# Shaping a nanobody against a cupin domain

A tryptophan, one of two close together on a single strand, marks the site on this cupin domain-containing protein from Pseudomonadota. The binder is a 123-residue nanobody, numbered sequentially rather than by an antibody scheme. All structures and binding effects described here come from computation, not measurement.

Target: IELWRWEMQPGEAFTSPGHPATTVELLHVEAGALTLTLGETCRTVAAGDSAVARTEIEHGYRNEGPAPLVFTMTVAE

Starting nanobody: QVQLQESGGGLVQAGGSLRVSCAASGRSISDLNVAWFRQAPGKEREFLAAMVGEDIRVYGDSVRGRFTISRDYAKNSVDLQLDGLRPEDTAVYYCAAIDRDESGLFEGEFDYWGQGTQVTVSS

Predicted structure:
Amino acid sequence: IELWRWEMQPGEAFTSPGHPATTVELLHVEAGALTLTLGETCRTVAAGDSAVARTEIEHGYRNEGPAPLVFTMTVAE
Amino acid sequence: QVQLQESGGGLVQAGGSLRVSCAASGRSISDLNVAWFRQAPGKEREFLAAMVGEDIRVYGDSVRGRFTISRDYAKNSVDLQLDGLRPEDTAVYYCAAIDRDESGLFEGEFDYWGQGTQVTVSS
Repeated sequence: IELWRWEMQPGEAFTSPGHPATTVELLHVEAGALTLTLGETCRTVAAGDSAVARTEIEHGYRNEGPAPLVFTMTVAE
Repeated sequence: QVQLQESGGGLVQAGGSLRVSCAASGRSISDLNVAWFRQAPGKEREFLAAMVGEDIRVYGDSVRGRFTISRDYAKNSVDLQLDGLRPEDTAVYYCAAIDRDESGLFEGEFDYWGQGTQVTVSS
């Protein structure tokens, strides 16, 4: 299990091609709002909320809001 | 082509601080995603932090609140400030880079690697 902390300024985006099929990401937003893409699906995770993502496909994290985004990512296989 | 040179390692007492630098040549650091890893004897290489895009900062669990990544455009470097050092932070610290428009967070995703700088923390 790995825990990562992400800090993204407004307008920033990151895209990853995906991980092995057993990879699960647990995302918790501490500040700002996270725009999460998983293939064709797009959702917003607000501060104080969490999301679970299976990330075997192309996925991305974006900060489309006006404030800095801070979230933690727990990676489990 | 890109060449990376780490500097700033050394011997420090527990509780101390060091700043390690990853200077790039051949390319501007604004065109690179740069990460720091470390490897202690007998352990696998461990992700510490990355500077991605213009100002995306990513930190691993082991640096929770103690290490800070930043760019220094004047030196064309990505620096890692190591605060609150402990004997278990003793390792060779490596920087790695990949072109800015490519993914790069995991060890196997980086094209360019430095030779490493030794950090030793005495108790």

Initially, binder Arg57, Tyr59 and Asp61 pair backbone to backbone with target Glu7, Arg5 and Leu3. Hydrophobic side chains from CDR2, CDR3 and framework Phe47 cover target Trp4, Trp6 and Phe14. Every mutation below is in the binder and is made on the best design so far.

## Step 1

Glu54 to Asp and Ile56 to Leu in CDR2 accompany Ser103 to Lys in CDR3. Ile56 packs against target Trp6, Met8 and Glu12; the others only graze the target.

In predicted binding, this is a long step backward. No reliable complex emerges, so the cause cannot be located, and the starting design stays.

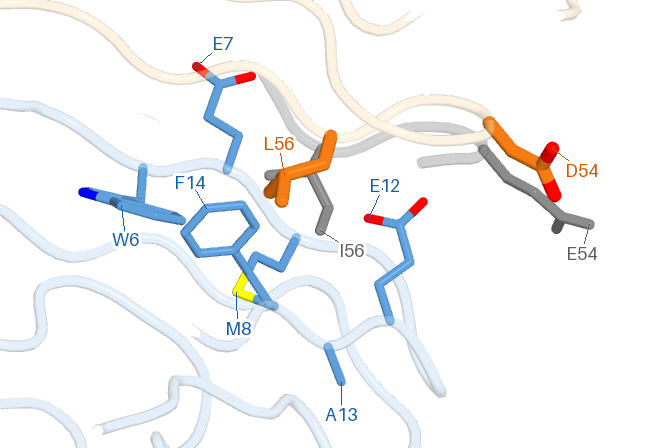
Ile56 to Leu and Glu54 to Asp near target Trp6, Met8 and Glu12, with old side chains gray, new ones orange and target residues blue. Only one of the repeated predictions is pictured each time, with dashes for its possible hydrogen bonds; the discussion ignores those that don't recur across predictions.

## Step 2

CDR3 takes Ser103 to Gly and Gly108 to Asp. Ser103 brushes target Thr15, Ser16 and Pro17, while Gly108 has no lasting contact.

The pair improves predicted binding and is carried forward. Neither new residue makes substantial contact, but binder Glu109 gains a hydrogen bond to target His19, Phe106 reaches target Val75, and Asp55 pairs with target Gln9's backbone. The loop may settle differently, through either mutation.

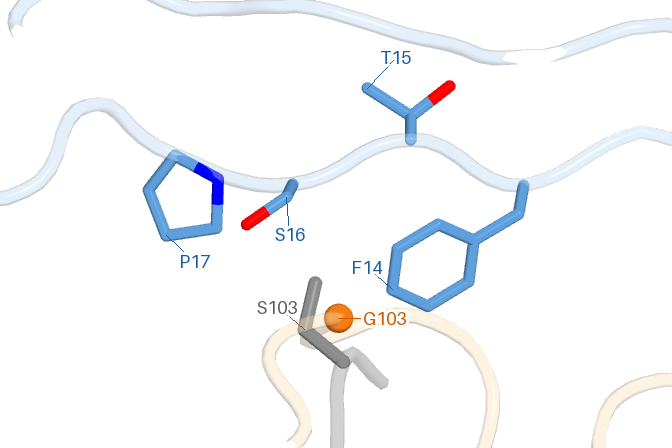
Ser103 to Gly beside target Phe14, Thr15, Ser16 and Pro17.

## Step 3

Consider Ile56 to Leu with Tyr59 to Phe. Ile56 lies against target Trp6, Met8 and Glu12, and Tyr59 pairs with target Arg5 and touches Glu7.

Predicted binding worsens sharply, with no dependable placement, and both are dropped. Leucine branches farther from the backbone than isoleucine and may fit this strand less well.

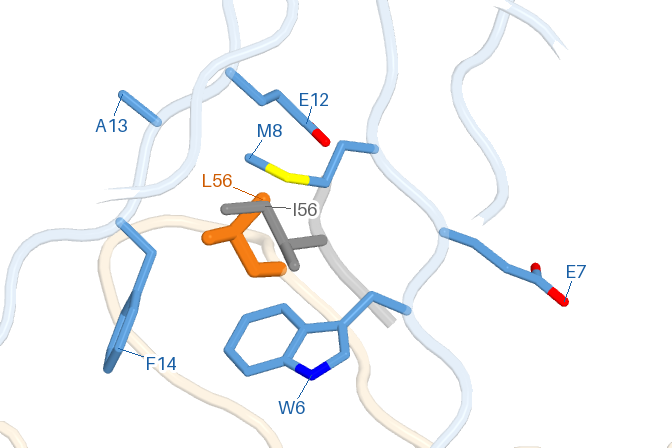
Ile56 to Leu near target Trp6, Met8 and Glu12.

## Step 4

Gly53 to Pro, Asp55 to Glu and Gly103 to Leu come together. Both glycines skim the target, while Asp55 hydrogen-bonds to target Gln9 and Glu12.

Following these mutations, the nanobody is predicted to bind more weakly, so they are discarded. Pro53 makes no stable contact, and Glu55 keeps only the Glu12 bond. Leu103 meets target Trp6 and Phe14 as binder Leu105 loses them, suggesting competition for one surface.

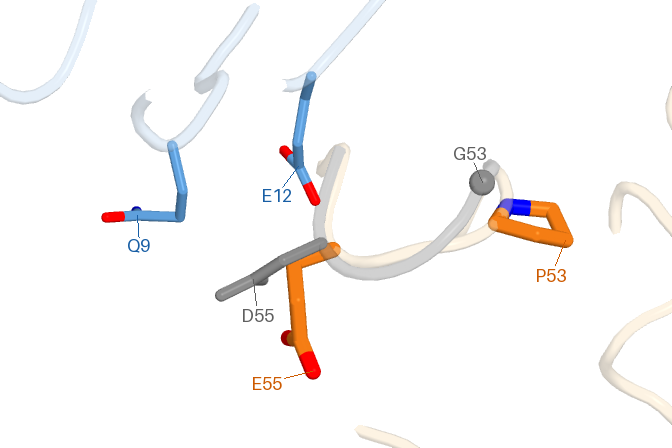
Asp55 to Glu and Gly53 to Pro near target Gln9 and Glu12.

## Step 5

The mutations are Val52 to Ala, Tyr59 to Asp and Gly103 to Leu. Val52 rests on target Phe14, which Gly103 grazes, and Tyr59 contacts target Arg5 and Glu7.

Here the set lowers predicted binding and is not kept. Ala52 and Leu103 both touch Phe14. Asp59 retains the backbone bond but loses the Glu7 packing, and its charge may clash with that glutamate, although binder Arg57 gains a salt bridge there.

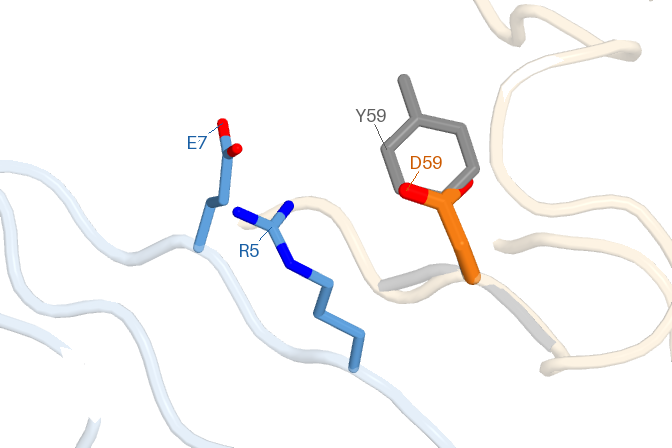
Tyr59 to Asp beside target Arg5 and Glu7.

## Step 6

Tyr59 to Phe, opposite target Arg5 and Glu7, joins Gly103 to Ile and Gly104 to Ile. The glycines lightly touch the target between Phe14 and Pro17.

Basically, the trio pushes predicted binding far downward and is abandoned. No convincing complex forms; two branched side chains may crowd or stiffen the loop.

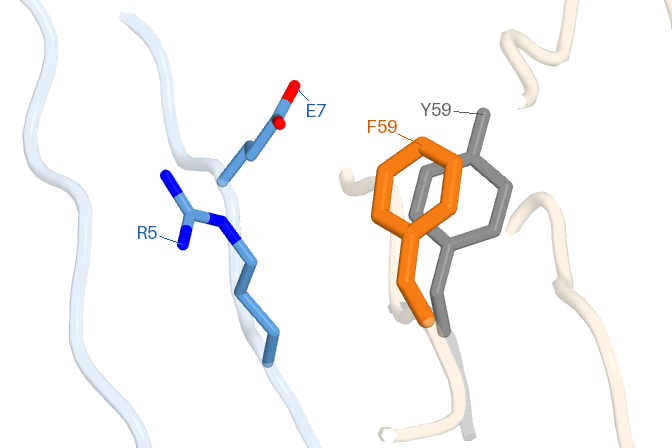
Tyr59 to Phe beside target Arg5 and Glu7.

## Step 7

Arg57 to Ser accompanies Leu105 to Val. Arg57 pairs with target Glu7's backbone, and Leu105 spans target Trp4, Trp6 and Phe14.

For predicted binding, this is a setback, and neither mutation stays. Ser57 preserves the pairing, but Val105, apparently too short, misses Phe14. Binder Glu109 also loses its bond to target His19.

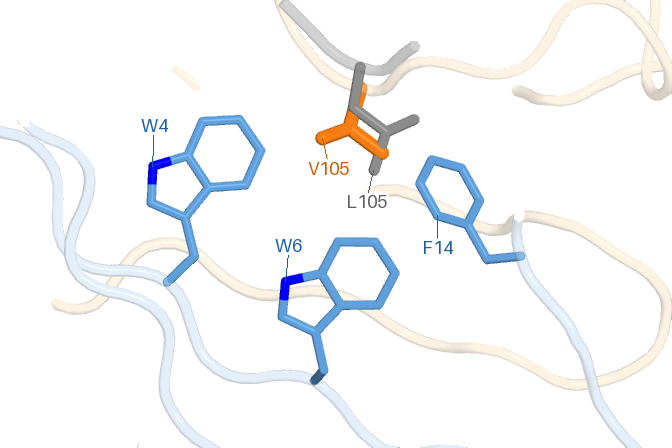
Leu105 to Val against target Trp4, Trp6 and Phe14.

## Step 8

Val58 to His and Phe106 to Thr alter two residues that cover target Trp4. Val58 also touches target Trp6, and Phe106 target His19 and Val75.

The pair greatly weakens predicted binding and is dropped. The model finds no credible arrangement, plausibly because more polar side chains cover the tryptophans poorly.

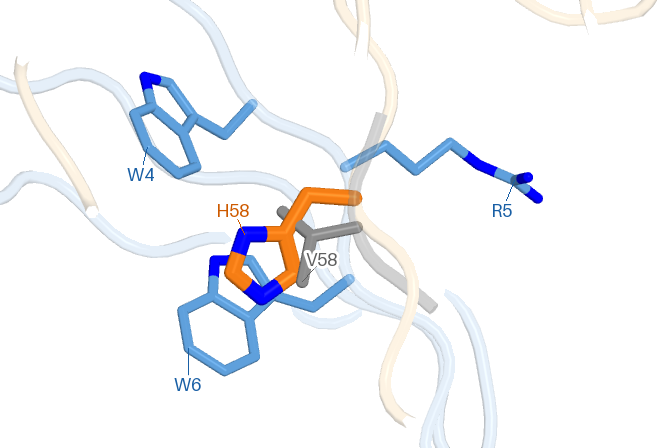
Val58 to His near target Trp4, Arg5 and Trp6.

## Step 9

Consider Tyr59 to Phe, Gly104 to Ser and Leu105 to Gln. Tyr59 faces target Arg5 and Glu7, Gly104 skims target Phe14 through Pro17, and Leu105 packs against all three aromatic residues.

Predicted binding worsens, and the set is discarded. Phe59 preserves tyrosine's contacts. Gln105 trades aromatic packing for hydrogen bonds to target Ser16 and His19, probably a poor exchange, and CDR2 loses bonds to target Gln9 and Glu12.

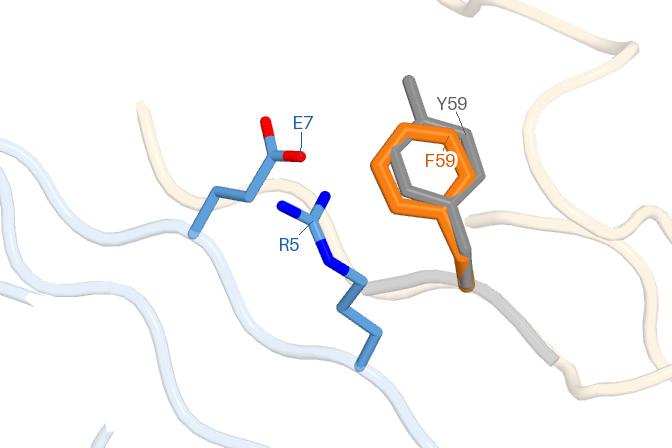
Tyr59 to Phe alongside target Arg5 and Glu7.

## Step 10

Ile56 to Leu comes with Gly103 to Leu and Gly104 to Ser. Ile56 contacts target Trp6, Met8 and Glu12, and the glycines brush target Phe14 and its neighbors.

After these mutations, the nanobody is expected to bind far more weakly, and none is retained. Every Leu56 variant has lacked a reliable complex, which casts suspicion on leucine without isolating it.

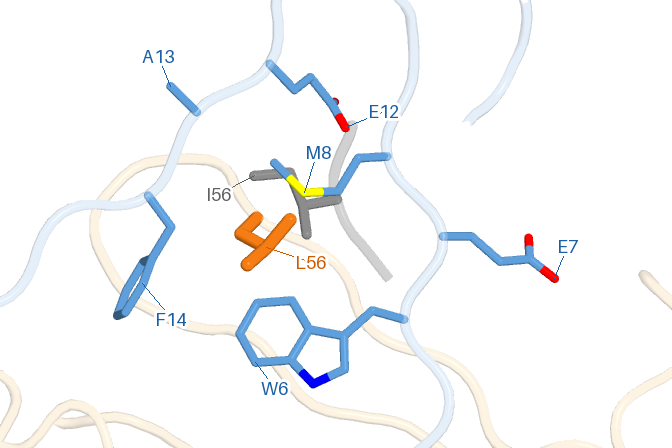
Ile56 to Leu facing target Trp6, Met8 and Glu12.

## Step 11

CDR2 takes Val52 to Ala, Glu54 to Arg and Asp55 to Ser. Val52 touches target Phe14. Both acidic residues make backbone hydrogen bonds to target Glu12, and Asp55 also contacts target Gln9.

Here the set raises predicted binding greatly and becomes the best design so far. Ala52 still reaches Phe14, both backbone bonds to Glu12 persist, and Ser55 adds another hydrogen bond to it while releasing Gln9. Replacing two acids beside a glutamate likely relieves repulsion, though no mutation earns individual credit.

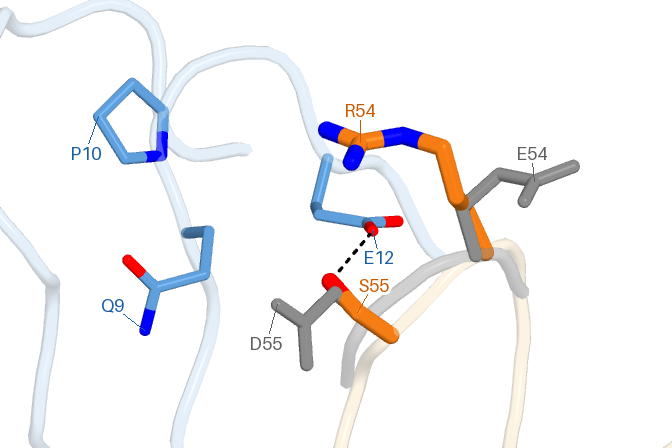
Asp55 to Ser and Glu54 to Arg near target Gln9, Pro10 and Glu12.

## Step 12

Arg54 to Pro accompanies Phe106 to Tyr. Arg54 bonds to target Glu12, and Phe106 packs against target Trp4, His19 and Val75.

Together they push predicted binding downward and are dropped. Tyr106 adds contact with target Thr23 and a hydrogen bond to Glu25. Pro54 loses both the charge and the Glu12 bond, which may outweigh those additions, even though binder Ile56 now bonds to Glu12.

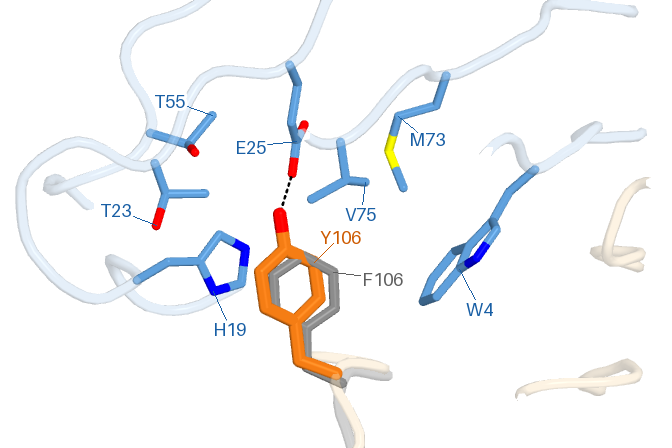
Phe106 to Tyr among target Trp4, His19, Thr23, Glu25 and Val75.

## Step 13

The mutations are Val58 to Gln, Tyr59 to Glu and Gly104 to Ile. Val58 covers target Trp4 and Trp6, Tyr59 pairs with target Arg5, and Gly104 grazes target Phe14 through Pro17.

In predicted binding, this is a major retreat, and the set is discarded. No trustworthy complex appears; a polar residue against the tryptophans is one possible cause.

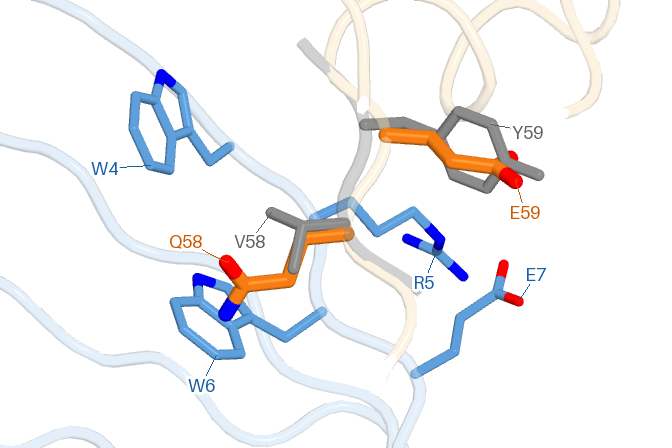
Val58 to Gln and Tyr59 to Glu, overlaid on the earlier design's pose, near target Trp4, Arg5, Trp6 and Glu7.

## Step 14

Arg54 to Thr joins Leu105 to Ile and Glu109 to Asp. Arg54 bonds to target Glu12, Leu105 covers the aromatic cluster, and Glu109 bonds to target His19.

The combination weakens predicted binding severely and is not kept. Thr54 and Ile105 preserve their contacts, but the shorter Asp109 only brushes His19. That lost bond and arginine's lost charge may both matter, despite new CDR3 contacts with target Thr15 and Met73.

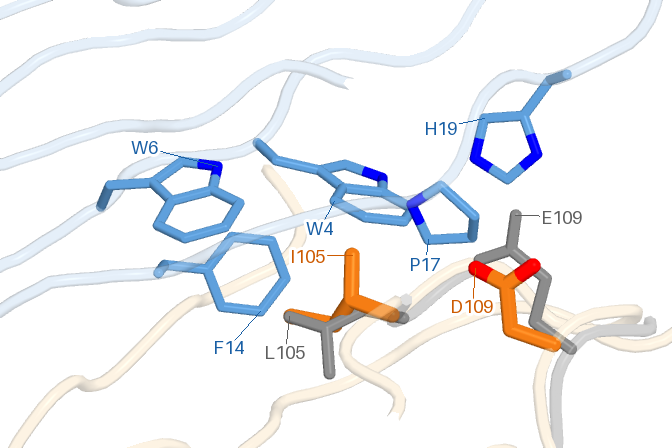
Leu105 to Ile and Glu109 to Asp near target Trp4, Trp6, Phe14 and His19.

## Step 15

Consider Ser55 to Val, Val58 to Asn and Gly104 to Glu. Ser55 bonds to target Glu12, Val58 covers both tryptophans, and Gly104 skims target Phe14 through Pro17.

Predicted binding falls steeply, without a dependable complex, and all are dropped. Each is suspect: valine lacks serine's hydroxyl, asparagine is polar, and glutamate adds bulk and charge.

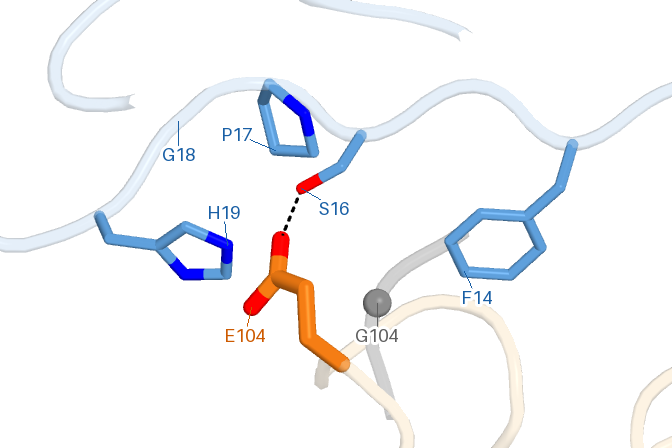
Gly104 to Glu near target Phe14, Ser16, Pro17 and His19.

## Step 16

Arg54 to His and Ser55 to Lys, both at residues bonded to target Glu12, accompany Tyr59 to His, opposite target Arg5.

Following these mutations, modelled binding is much weaker, and they are discarded. Both histidines keep their backbone bonds. Lys55 packs against target Gln9 and Glu12 without serine's hydrogen bonds, suggesting that positive charge alone is insufficient. Binder Glu109 also releases target His19.

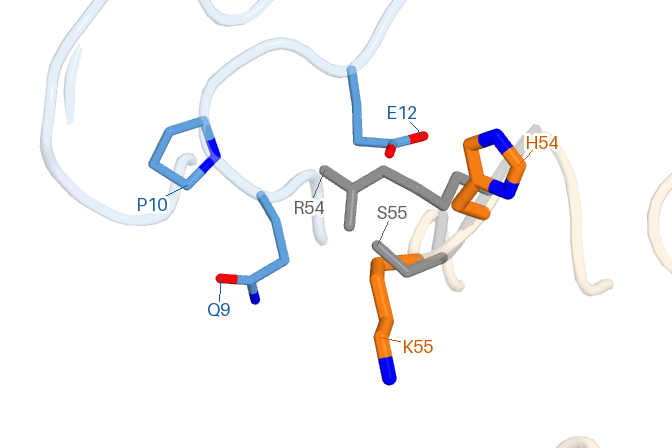
Ser55 to Lys and Arg54 to His near target Gln9, Pro10 and Glu12.

## Step 17

Arg54 to Ala comes with Gly104 to Asn. Arg54 bonds to target Glu12, and Gly104 grazes target Phe14 through Pro17.

Here the pair lowers predicted binding sharply and is dropped. Ala54 keeps the backbone bond, Asn104 brushes only Phe14, and binder Glu109 again loses target His19. These modest contact changes do not fully explain so large a fall; charge and loop shape may contribute.

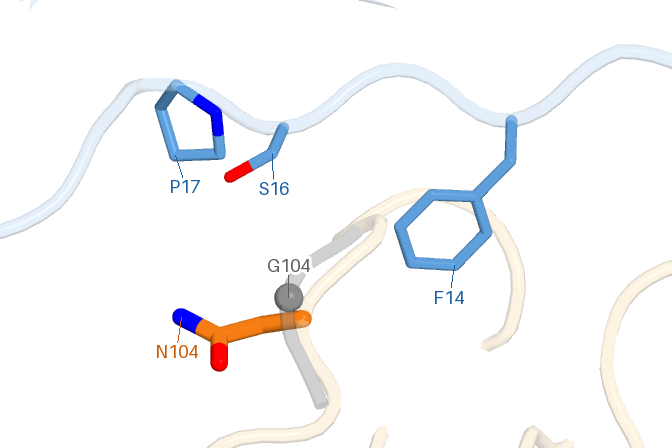
Gly104 to Asn near target Phe14, Ser16 and Pro17.

## The resulting design

The best design overall comes from step 11 and carries Val52 to Ala, Glu54 to Arg, Asp55 to Ser, Ser103 to Gly and Gly108 to Asp. It is predicted to bind far better than the start, with a confidently modelled interface.

Final nanobody: QVQLQESGGGLVQAGGSLRVSCAASGRSISDLNVAWFRQAPGKEREFLAAMAGRSIRVYGDSVRGRFTISRDYAKNSVDLQLDGLRPEDTAVYYCAAIDRDEGGLFEDEFDYWGQGTQVTVSS

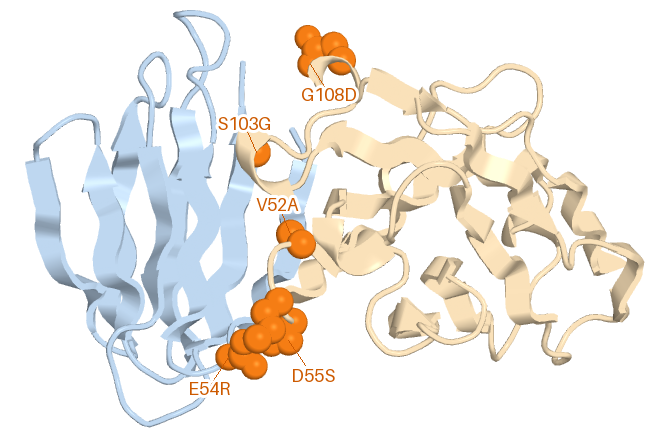
The final complex, with the target pale blue, the binder pale orange and side chains that differ from the start as orange spheres.

## What this target wants

The predictions favor backbone pairing from binder positions 57, 59 and 61 to target Glu7, Arg5 and Leu3, with hydrophobic cover over target Trp4, Trp6 and Phe14. Binder Phe47, Ile56, Val58, Leu105 and Phe106 supply most of that cover, and alanine suffices at 52.

Around it, they favor Arg54 and a small hydrogen-bonding Ser55 beside target Glu12, glycines at binder positions 103 and 104, and Glu109, long enough to reach target His19.

They disfavor acids at binder positions 54 and 55, leucine at 56, polar residues at 58 or 105, and added bulk at 103 or 104. Because mutations always come in groups, each preference remains an inference.